# A nanobody against a UvrD-like helicase domain

A tyrosine projecting from a target helix sat at the center of this site, ringed by nanobody side chains. The target was a UvrD-like helicase C-terminal domain-containing protein, and the site also took in a strand and the tail of the chain. All structures and outcomes described here were predicted by computation, and none was measured.

Target sequence: MTDEQSEKLDGLAEVVRSELDAVGAGNLAVIAADSQAEDIEGALERAGVEFGRPTRRGLDARVTVVPVGLVKGLEVDGAIVVEPARILREQAQGMRALYVALTRATKRVAVVHVEPLPAALCD

Starting nanobody: QLQLVESGGGLVQAGGSLRLSCTASGSTKGKGWFRQGPGKEREFVAYINGSGSGTFYADSVKGRFTISRDNAKNTLYLQMNSLKSEDTAVYYCAAIKFSGNYAEPVWGKGTRVTVSS

This is the structural model for those sequences.
């Protein structure tokens, strides 16, 4: 993990708090490449942000860290997608996974990234 | 701002064909289709990149559905062949608009497809 990536993950908690306020009583998913989920959990723990992991019964916590491979069928009120370029690069059918992740919420999805956004997504 | 309008839905017999259109009010990059069947969650159907050179499909529609685009008309198409009753759904066109650190999915209102047996 680069210094720039570490600094961005340290700032993730502020994004989580902001988006949690935006969803009110609803649920928030923090979605990332499967290989990045533990780093995100570590960053949230260090910042004192309470979170859960996906269960067989769905999402039980207000904030859930969701590996992108588990996002299929997920219902959430808000979402944060971490490092779209990493999702595209590392996941099987990466563009499908990324597109599904970016469309989980009905209004907006916060995006936290150090790597440039993939050209296929940029306007 | 950006608006997406779907058309082409209707009632069709199983085994039949239908072509959906989605016209955007402005130029866009990658776009795709989702659908929501009765009592089901909205699911991914197909995606096409900005140039039209890259396409991606859900396994349930591969070989039967074809996504395409006409950039001169800002229009996205979904050709649906060999339709099955499980294809019955409201079909939504979706684009992703980036603004700062946010991605905004822009959805059309949907067009209903009913496949009768």
């Amino acid at each position: 993990m680069t210094d720039e990536q570490s600094e961005k993950l340290d700032g993730l908690a502020e994004v989580v708090r902001s988006e949690l306020d935006a969803v009110g009583a609803g649920n928030l998913a923090v979605i990332a490449a499967d290989s990045q989920a533990e780093d995100i959990e570590g960053a949230l723990e260090r910042a004192g942000v309470e979170f859960g992991r996906p269960t067989r019964r769905g999402l039980d916590a207000r904030v859930t860290v969701v590996p992108v491979g588990l996002v299929k069928g997920l219902e959430v009120d808000g979402a944060i997608v971490v490092e779209p370029a990493r999702i595209l690069r590392e996941q099987a059918q990466g563009m499908r996974a990324l597109y599904v992740a970016l469309t989980r919420a009905t209004k907006r999805v916060a995006v936290v990234h150090v790597e440039p956004l993939p050209a296929a997504l940029c306007d | 701002q950006l608006q997406l309008v779907e058309s082409g839905g209707g009632l069709v017999q199983a085994g039949g064909s239908l072509r959906l259109s989605c016209t955007a009010s402005g130029s866009t990059k990658g776009k795709g289709w989702f659908r929501q069947g009765p009592g089901k969650e909205r699911e991914f159907v197909a995606y096409i990149n900005g140039s039209g050179s890259g396409t991606f499909y859900a396994d349930s529609v591969k070989g039967r559905f074809t996504i395409s685009r006409d950039n001169a008309k800002n229009t996205l198409y979904l050709q649906m062949n060999s339709l099955k009753s499980e294809d019955t759904a409201v079909y939504y066109c979706a684009a992703i608009k980036f603004s700062g650190n946010y991605a905004e999915p822009v959805w059309g209102k949907g067009t209903r497809v009913t496949v009768s047996s």

Numbering runs sequentially along each chain and follows no antibody scheme. Initially, the binder's framework lay against the helix carrying that tyrosine, Y99, while CDR3 paired with the target strand at V109 and V111. Each round altered the working design, meaning the best variant so far, and was judged against it.

## Around the central tyrosine

Round 1 tried Y47R. Binder Y47 had rested on target M95 and Y99 and hydrogen-bonded to the backbone of A120. The variant underperformed in silico and was dropped. It could not be placed reliably on the target, perhaps because a flexible, charged arginine replaced a ring suited to this largely nonpolar patch.

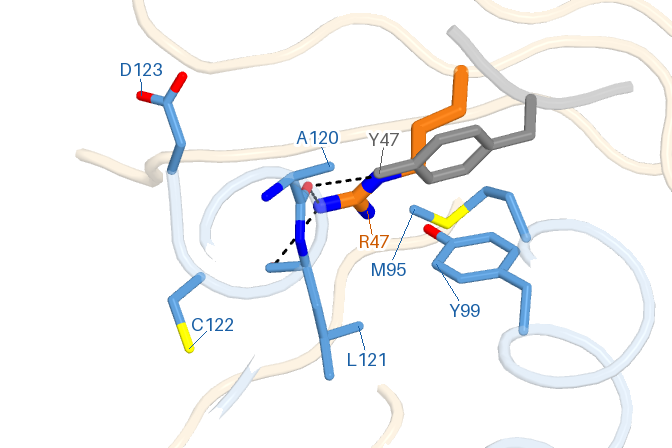
Y47R beside target M95, Y99 and A120, with the old side chain gray, the new one orange and target residues blue. Throughout, dashed lines are the polar contacts of just the one model drawn; the text follows the consensus of the predictions, so the two can differ.

Round 2 made G32M, where the binder's backbone had hydrogen-bonded to target Y99. Predicted affinity was lower, so glycine stayed. The modelled complex was uncertain; a long side chain may have been hard to fit so near the tyrosine.

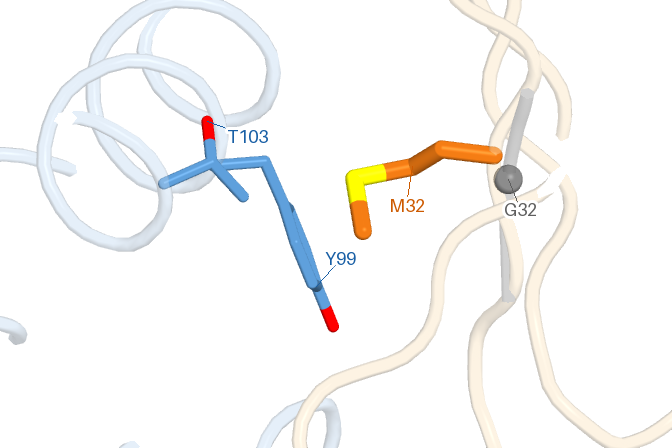
G32M near target Y99 and T103.

Round 3 changed the same glycine beside target Y99 with G32T. The calculation rated it about level, and it was not adopted. Threonine leaned against Y99 in place of the backbone hydrogen bond, and binder A103 gained contact with target V109, suggesting a roughly even trade.

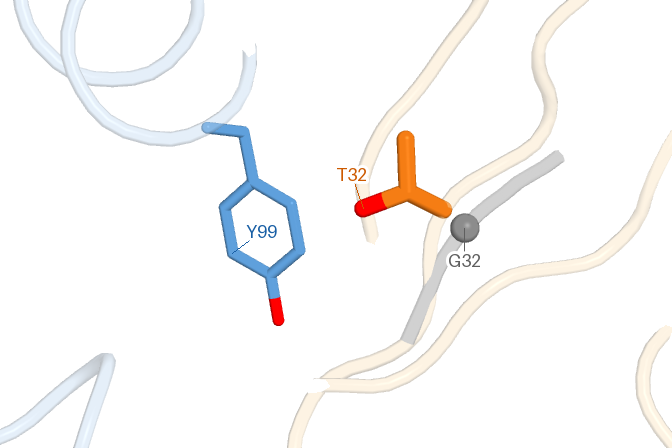
G32T next to target Y99.

In round 4, I96V shortened a binder side chain that touched target Y99 and L102. Predicted affinity was essentially unchanged, and isoleucine remained. Valine reached the same residues, so the missing methyl group apparently contributed little.

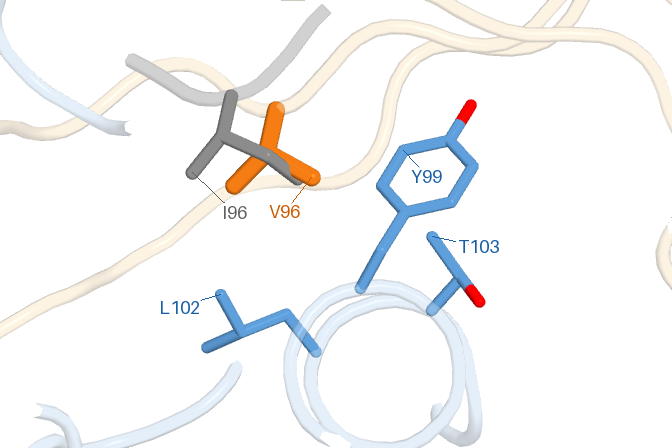
I96V with target Y99, L102 and T103.

## The strand edge and the tail

Round 5 combined N101M and E104V. Binder N101 had shared a backbone hydrogen bond with target V111, while E104 only grazed K107 and R108. The pair was disfavored by the calculation and set aside. No dependable arrangement emerged. Losing either asparagine's backbone preferences or an acid near basic residues could have mattered.

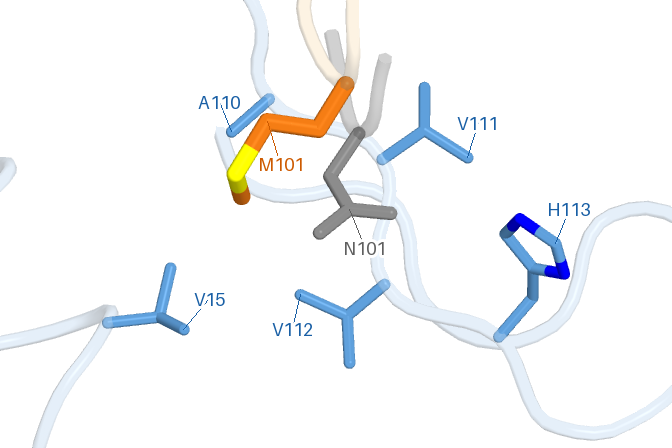
N101M alongside target A110, V111 and H113.

Round 6 paired N49S with Y102S. Binder N49 had no lasting target contact, whereas Y102 hydrogen-bonded to target E19 and lay across E19, R108 and A110. Predicted affinity fell, and the pair was discarded. The binder's position became uncertain, plausibly because serine could neither cover the strand nor reach E19.

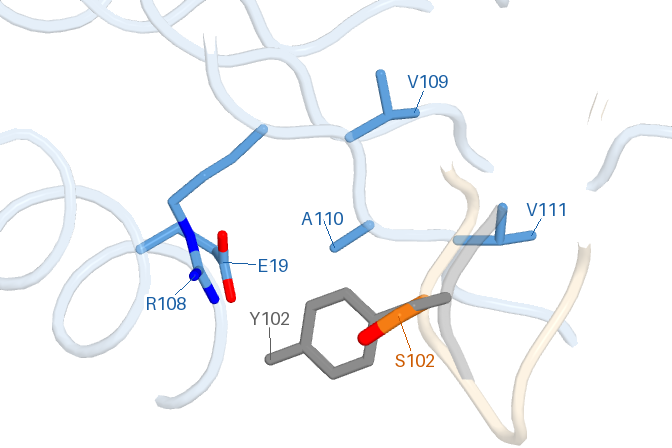
Y102S with target E19, R108 and A110.

Round 7 tested N49S alone, replacing the asparagine that had lacked a steady partner. It outperformed the start in silico and became the working design. Binder S49 touched target A120 and hydrogen-bonded to D123. Binder S51 also bonded to D123, while K29 lost contact with it. The smaller side chain probably let CDR2 settle around the acid. This result also pointed to Y102S as the liability in round 6.

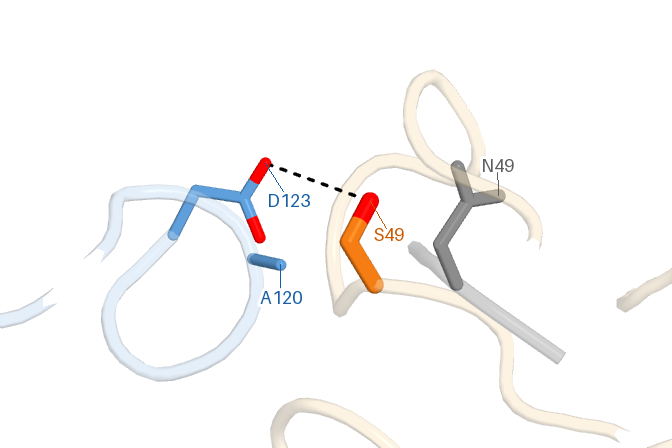
N49S near target A120 and D123.

Round 8 introduced Y102K and A103G. Binder Y102 had covered target E19, R108 and A110, hydrogen-bonding to E19 and R108, and A103 had paired with the backbone of V109. The calculation strongly disfavored the variant, which was dropped. It gave no trustworthy complex. Lysine may have been repelled by R108, and glycine may have loosened the strand pairing.

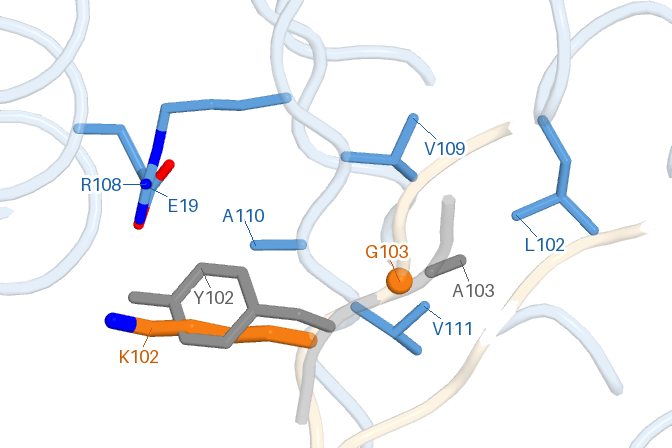
Y102K and A103G with target E19, R108, V109 and A110.

Round 9 reversed a charge in CDR1 with K29D. The lysine had touched target C122 and hydrogen-bonded to its backbone. Predicted affinity was higher, and the change was kept. D29 only brushed target L121 and C122, but binder S53 gained a hydrogen bond to D123 and binder P105 met V109. The benefit seemed indirect, perhaps from the tail sitting differently against CDR2.

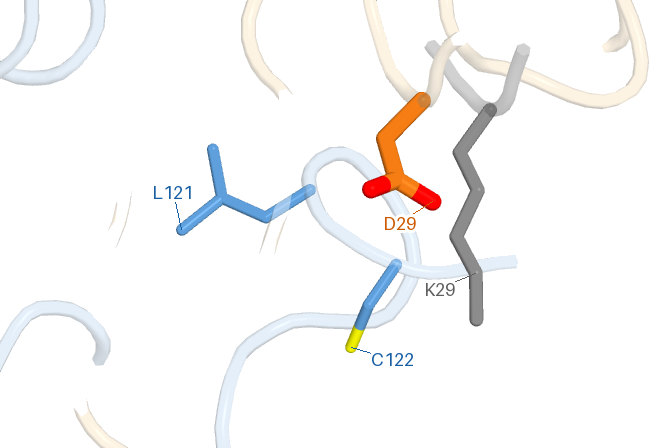
K29D beside target L121 and C122.

## CDR3 and the helix flank

Round 10 made A103Y and P105F. Binder A103 had bonded backbone to backbone with target V109, and P105 had sat against T103 and V109. The variant underperformed by a wide margin in silico and was not retained. Its placement was unreliable; the large rings probably crowded the space between helix and strand, and losing proline may have relaxed the loop.

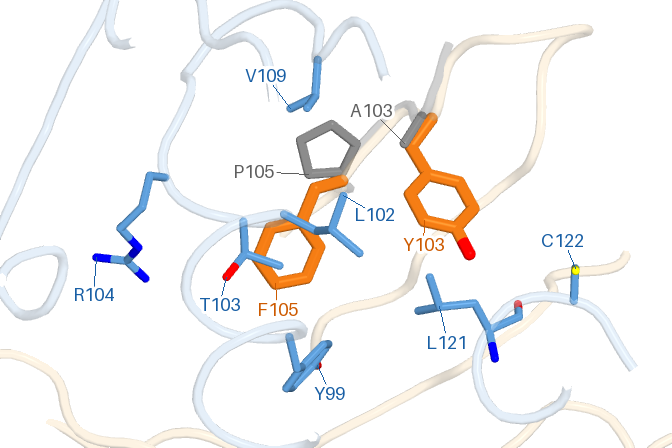
A103Y and P105F laid onto the earlier design's pose, near target L102, T103 and V109.

Round 11 removed a side chain with N101G, at the binder residue paired with the backbone of target V111. Predicted affinity was much lower, so asparagine stayed. The backbone bond survived, but binder S49 and S53 lost their hydrogen bonds to target D123, and P105 left V109. Added flexibility in CDR3 may have shifted the binder's whole seating.

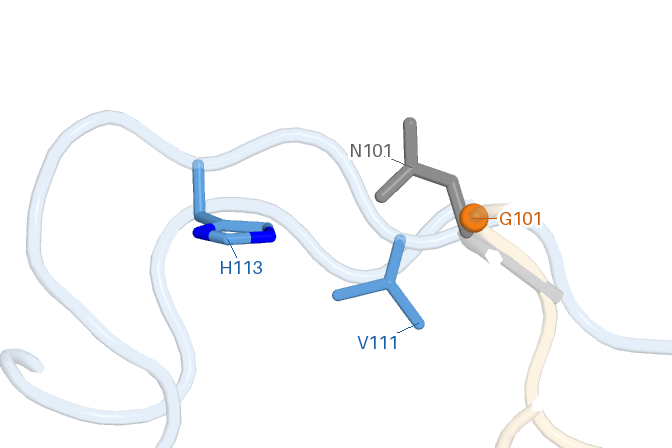
N101G with target V111 and H113.

In round 12, F98V replaced the binder ring that lay against target L117 and L121. The change was heavily disfavored by the calculation and discarded. No well-defined complex remained, and valine was probably too short to fill the hydrophobic space beside those leucines.

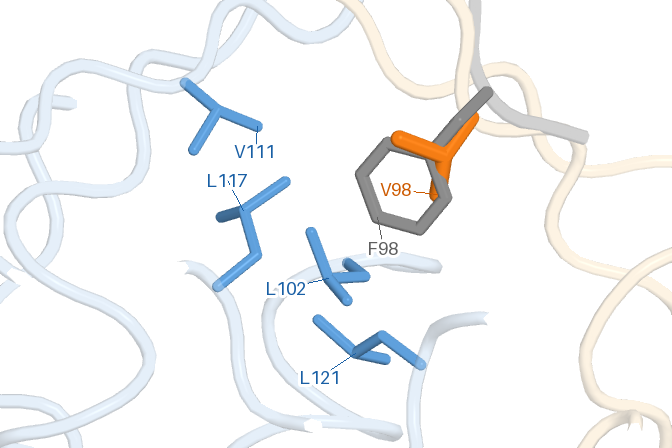
F98V among target L102, V111, L117 and L121.

Round 13 joined F56Y with E104T. Binder F56 had contacted target M95, and E104 had no consistent partner. The pair outperformed the working design in silico, and both changes were carried forward. Y56 kept M95 and also reached A120, while T104 skimmed target K107. The tyrosine's longer reach was a plausible cause, but neither change was tested alone.

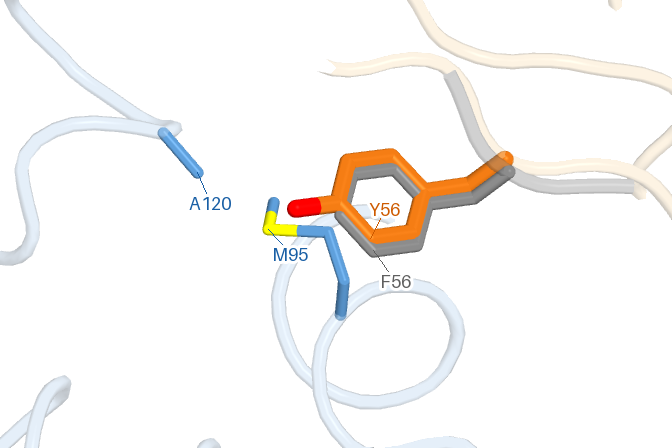
F56Y near target M95 and A120.

Round 14 applied I96L and N101V. Binder I96 had touched target Y99 and L102; N101 held its backbone bond to V111 and by then also hydrogen-bonded to H113. Predicted affinity dropped sharply, and neither change was kept. Leucine retained the same neighbors, and valine kept the backbone bond but lost the one to H113. That loss or a poorer fit may have contributed, though the contacts hardly explained so large an effect.

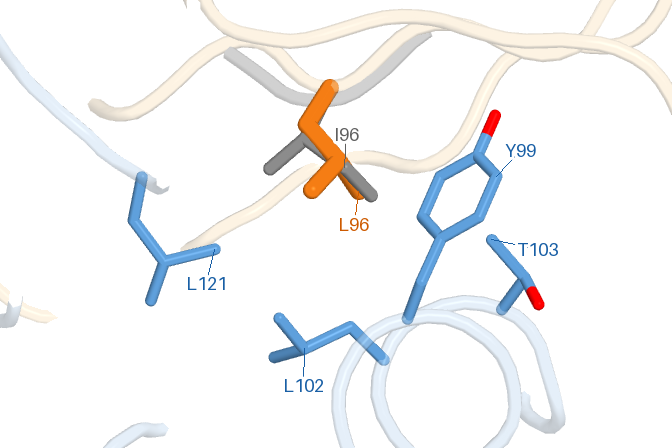
I96L with target Y99, L102 and L121.

## CDR1, CDR2 and their neighbors

Round 15 tried S49K, where the binder's serine had touched target A120 and hydrogen-bonded to D123. The calculation strongly disfavored it, and serine remained. The binder could not be positioned with confidence. Although its charge complemented D123, lysine was probably too long for the space.

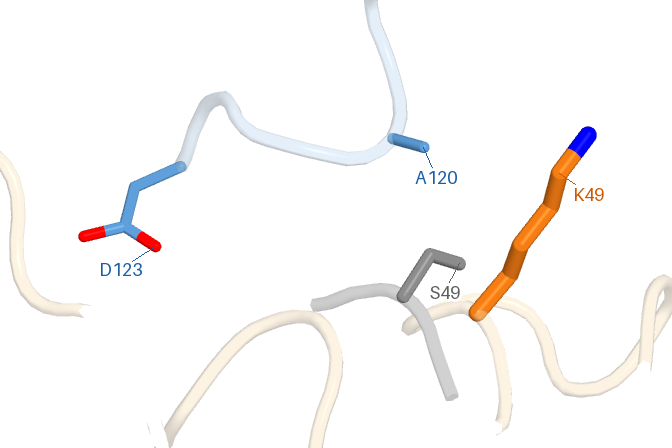
S49K beside target A120 and D123.

Round 16 returned that same serine, partner of target A120 and D123, to the starting residue with S49N. This variant underperformed in silico and was dropped. Asparagine kept both partners, but binder G50 and S53 lost hydrogen bonds to D123, and Y56 lost A120. The larger side chain seemed to make its contacts at its neighbors' expense.

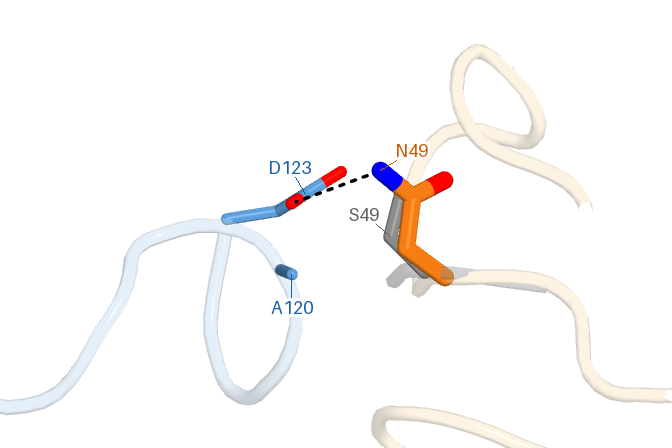
S49N with target A120 and D123.

Round 17 combined Y47R and S49T. Binder Y47 had covered target M95, Y99 and A120 and bonded to the A120 backbone, while S49 engaged A120 and D123. Predicted affinity was far lower, and the working design stood. R47 touched Y99 and bonded to the backbones of A120 and L121, but gave up packing against M95 and A120. T49 kept A120, yet both it and binder S53 lacked the bond to D123. Binder F34 and Y56 also lost contacts. Arginine's polar bonds apparently could not replace a ring, though threonine may have shared the blame.

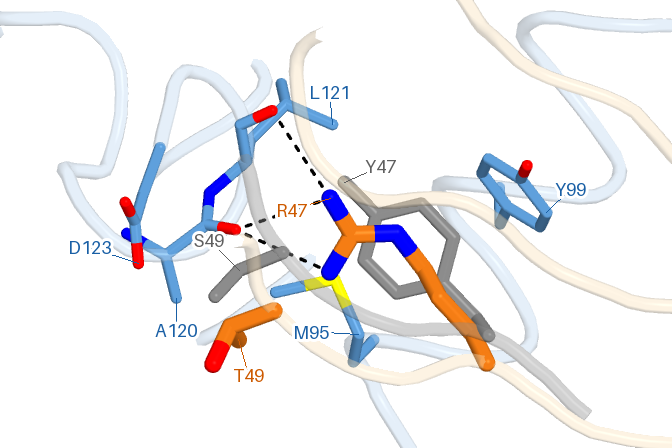
Y47R and S49T with target M95, Y99, A120 and D123.

Round 18 introduced G30Y and A95Y, at binder positions that had only lightly met target L121 and Y99, respectively. The pair underperformed severely in silico and was set aside. Neither tyrosine found a stable target partner. Binder S49 lost A120 and D123 and F34 lost V100, while E41 and A103 gained contacts with target G73 and V109. The added bulk may have reshaped the loops and tilted the binder.

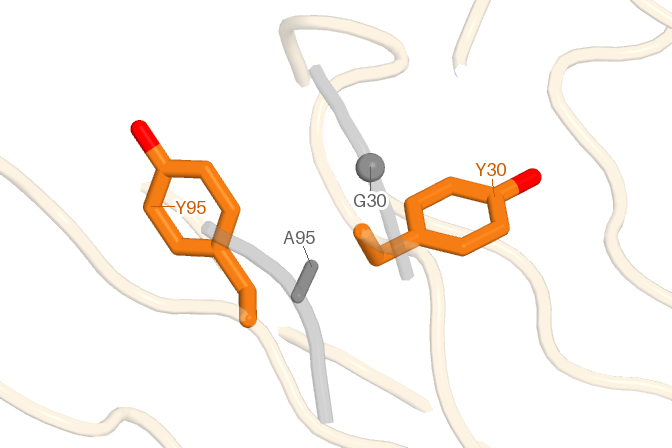
G30Y and A95Y, with the old binder laid onto the new pose and no target residue close enough to draw.

Round 19 made K31M and Y47W. Binder K31 had been in marginal contact with target Y99, and Y47 had spanned M95, Y99 and A120, bonding to the A120 backbone. The calculation favored the pair, and both changes were kept. W47 preserved those contacts, while M31 had no steady partner. Binder E41 gained a salt bridge to target K72, D29 met C122, and F34 moved from V100 to R96; binder G32 and F44 lost their links to Y99. The broader ring may have reseated the framework, but its effect could not be separated from that of K31M.

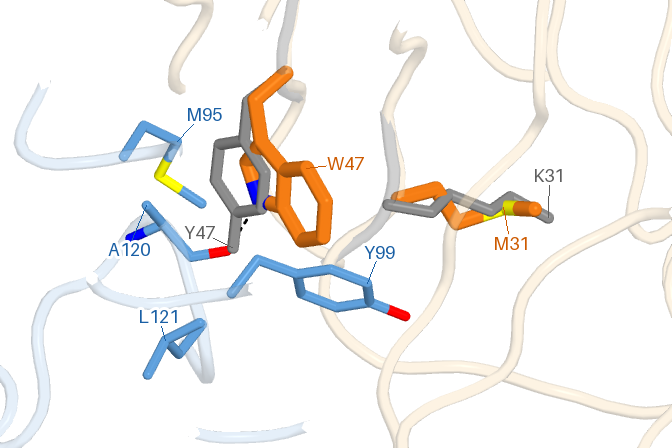
Y47W and K31M near target M95, Y99 and A120, with the old binder laid onto the new pose.

## The whole interface

The best design of the series carried K29D, K31M, Y47W, N49S, F56Y and E104T. It far outperformed the start in silico, and its interface was modelled with confidence.

Final nanobody: QLQLVESGGGLVQAGGSLRLSCTASGSTDGMGWFRQGPGKEREFVAWISGSGSGTYYADSVKGRFTISRDNAKNTLYLQMNSLKSEDTAVYYCAAIKFSGNYATPVWGKGTRVTVSS

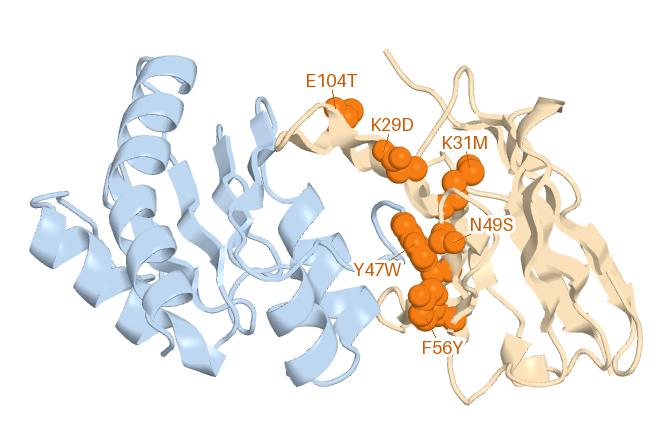
The final complex, with the target pale blue, the binder pale orange and side chains that differ from the start as orange spheres.

Around the helix, the predictions favored a nonpolar, largely aromatic surface, with binder F34, W47, P105 and W107 surrounding target Y99. Tyrosine or tryptophan suited position 47, isoleucine or valine suited 96, and glycine or threonine suited 32. Phenylalanine at 98 was strongly preferred to valine against target L117 and L121.

Along the strand, they favored N101 and A103 pairing with the target backbone, and Y102 bridging target E19 and R108. At the tail, they favored a small serine at 49 that let CDR2 hydrogen-bond to target D123, and aspartate over lysine at 29.

The calculations argued against long, positively charged side chains at binder positions 47 and 49, methionine at 32, glycine at 101, and removing the rings at 98 or 102. Nonpolar replacements at 101 and large aromatics at 30, 95, 103 and 105 also appeared best avoided, although these were tested only in pairs.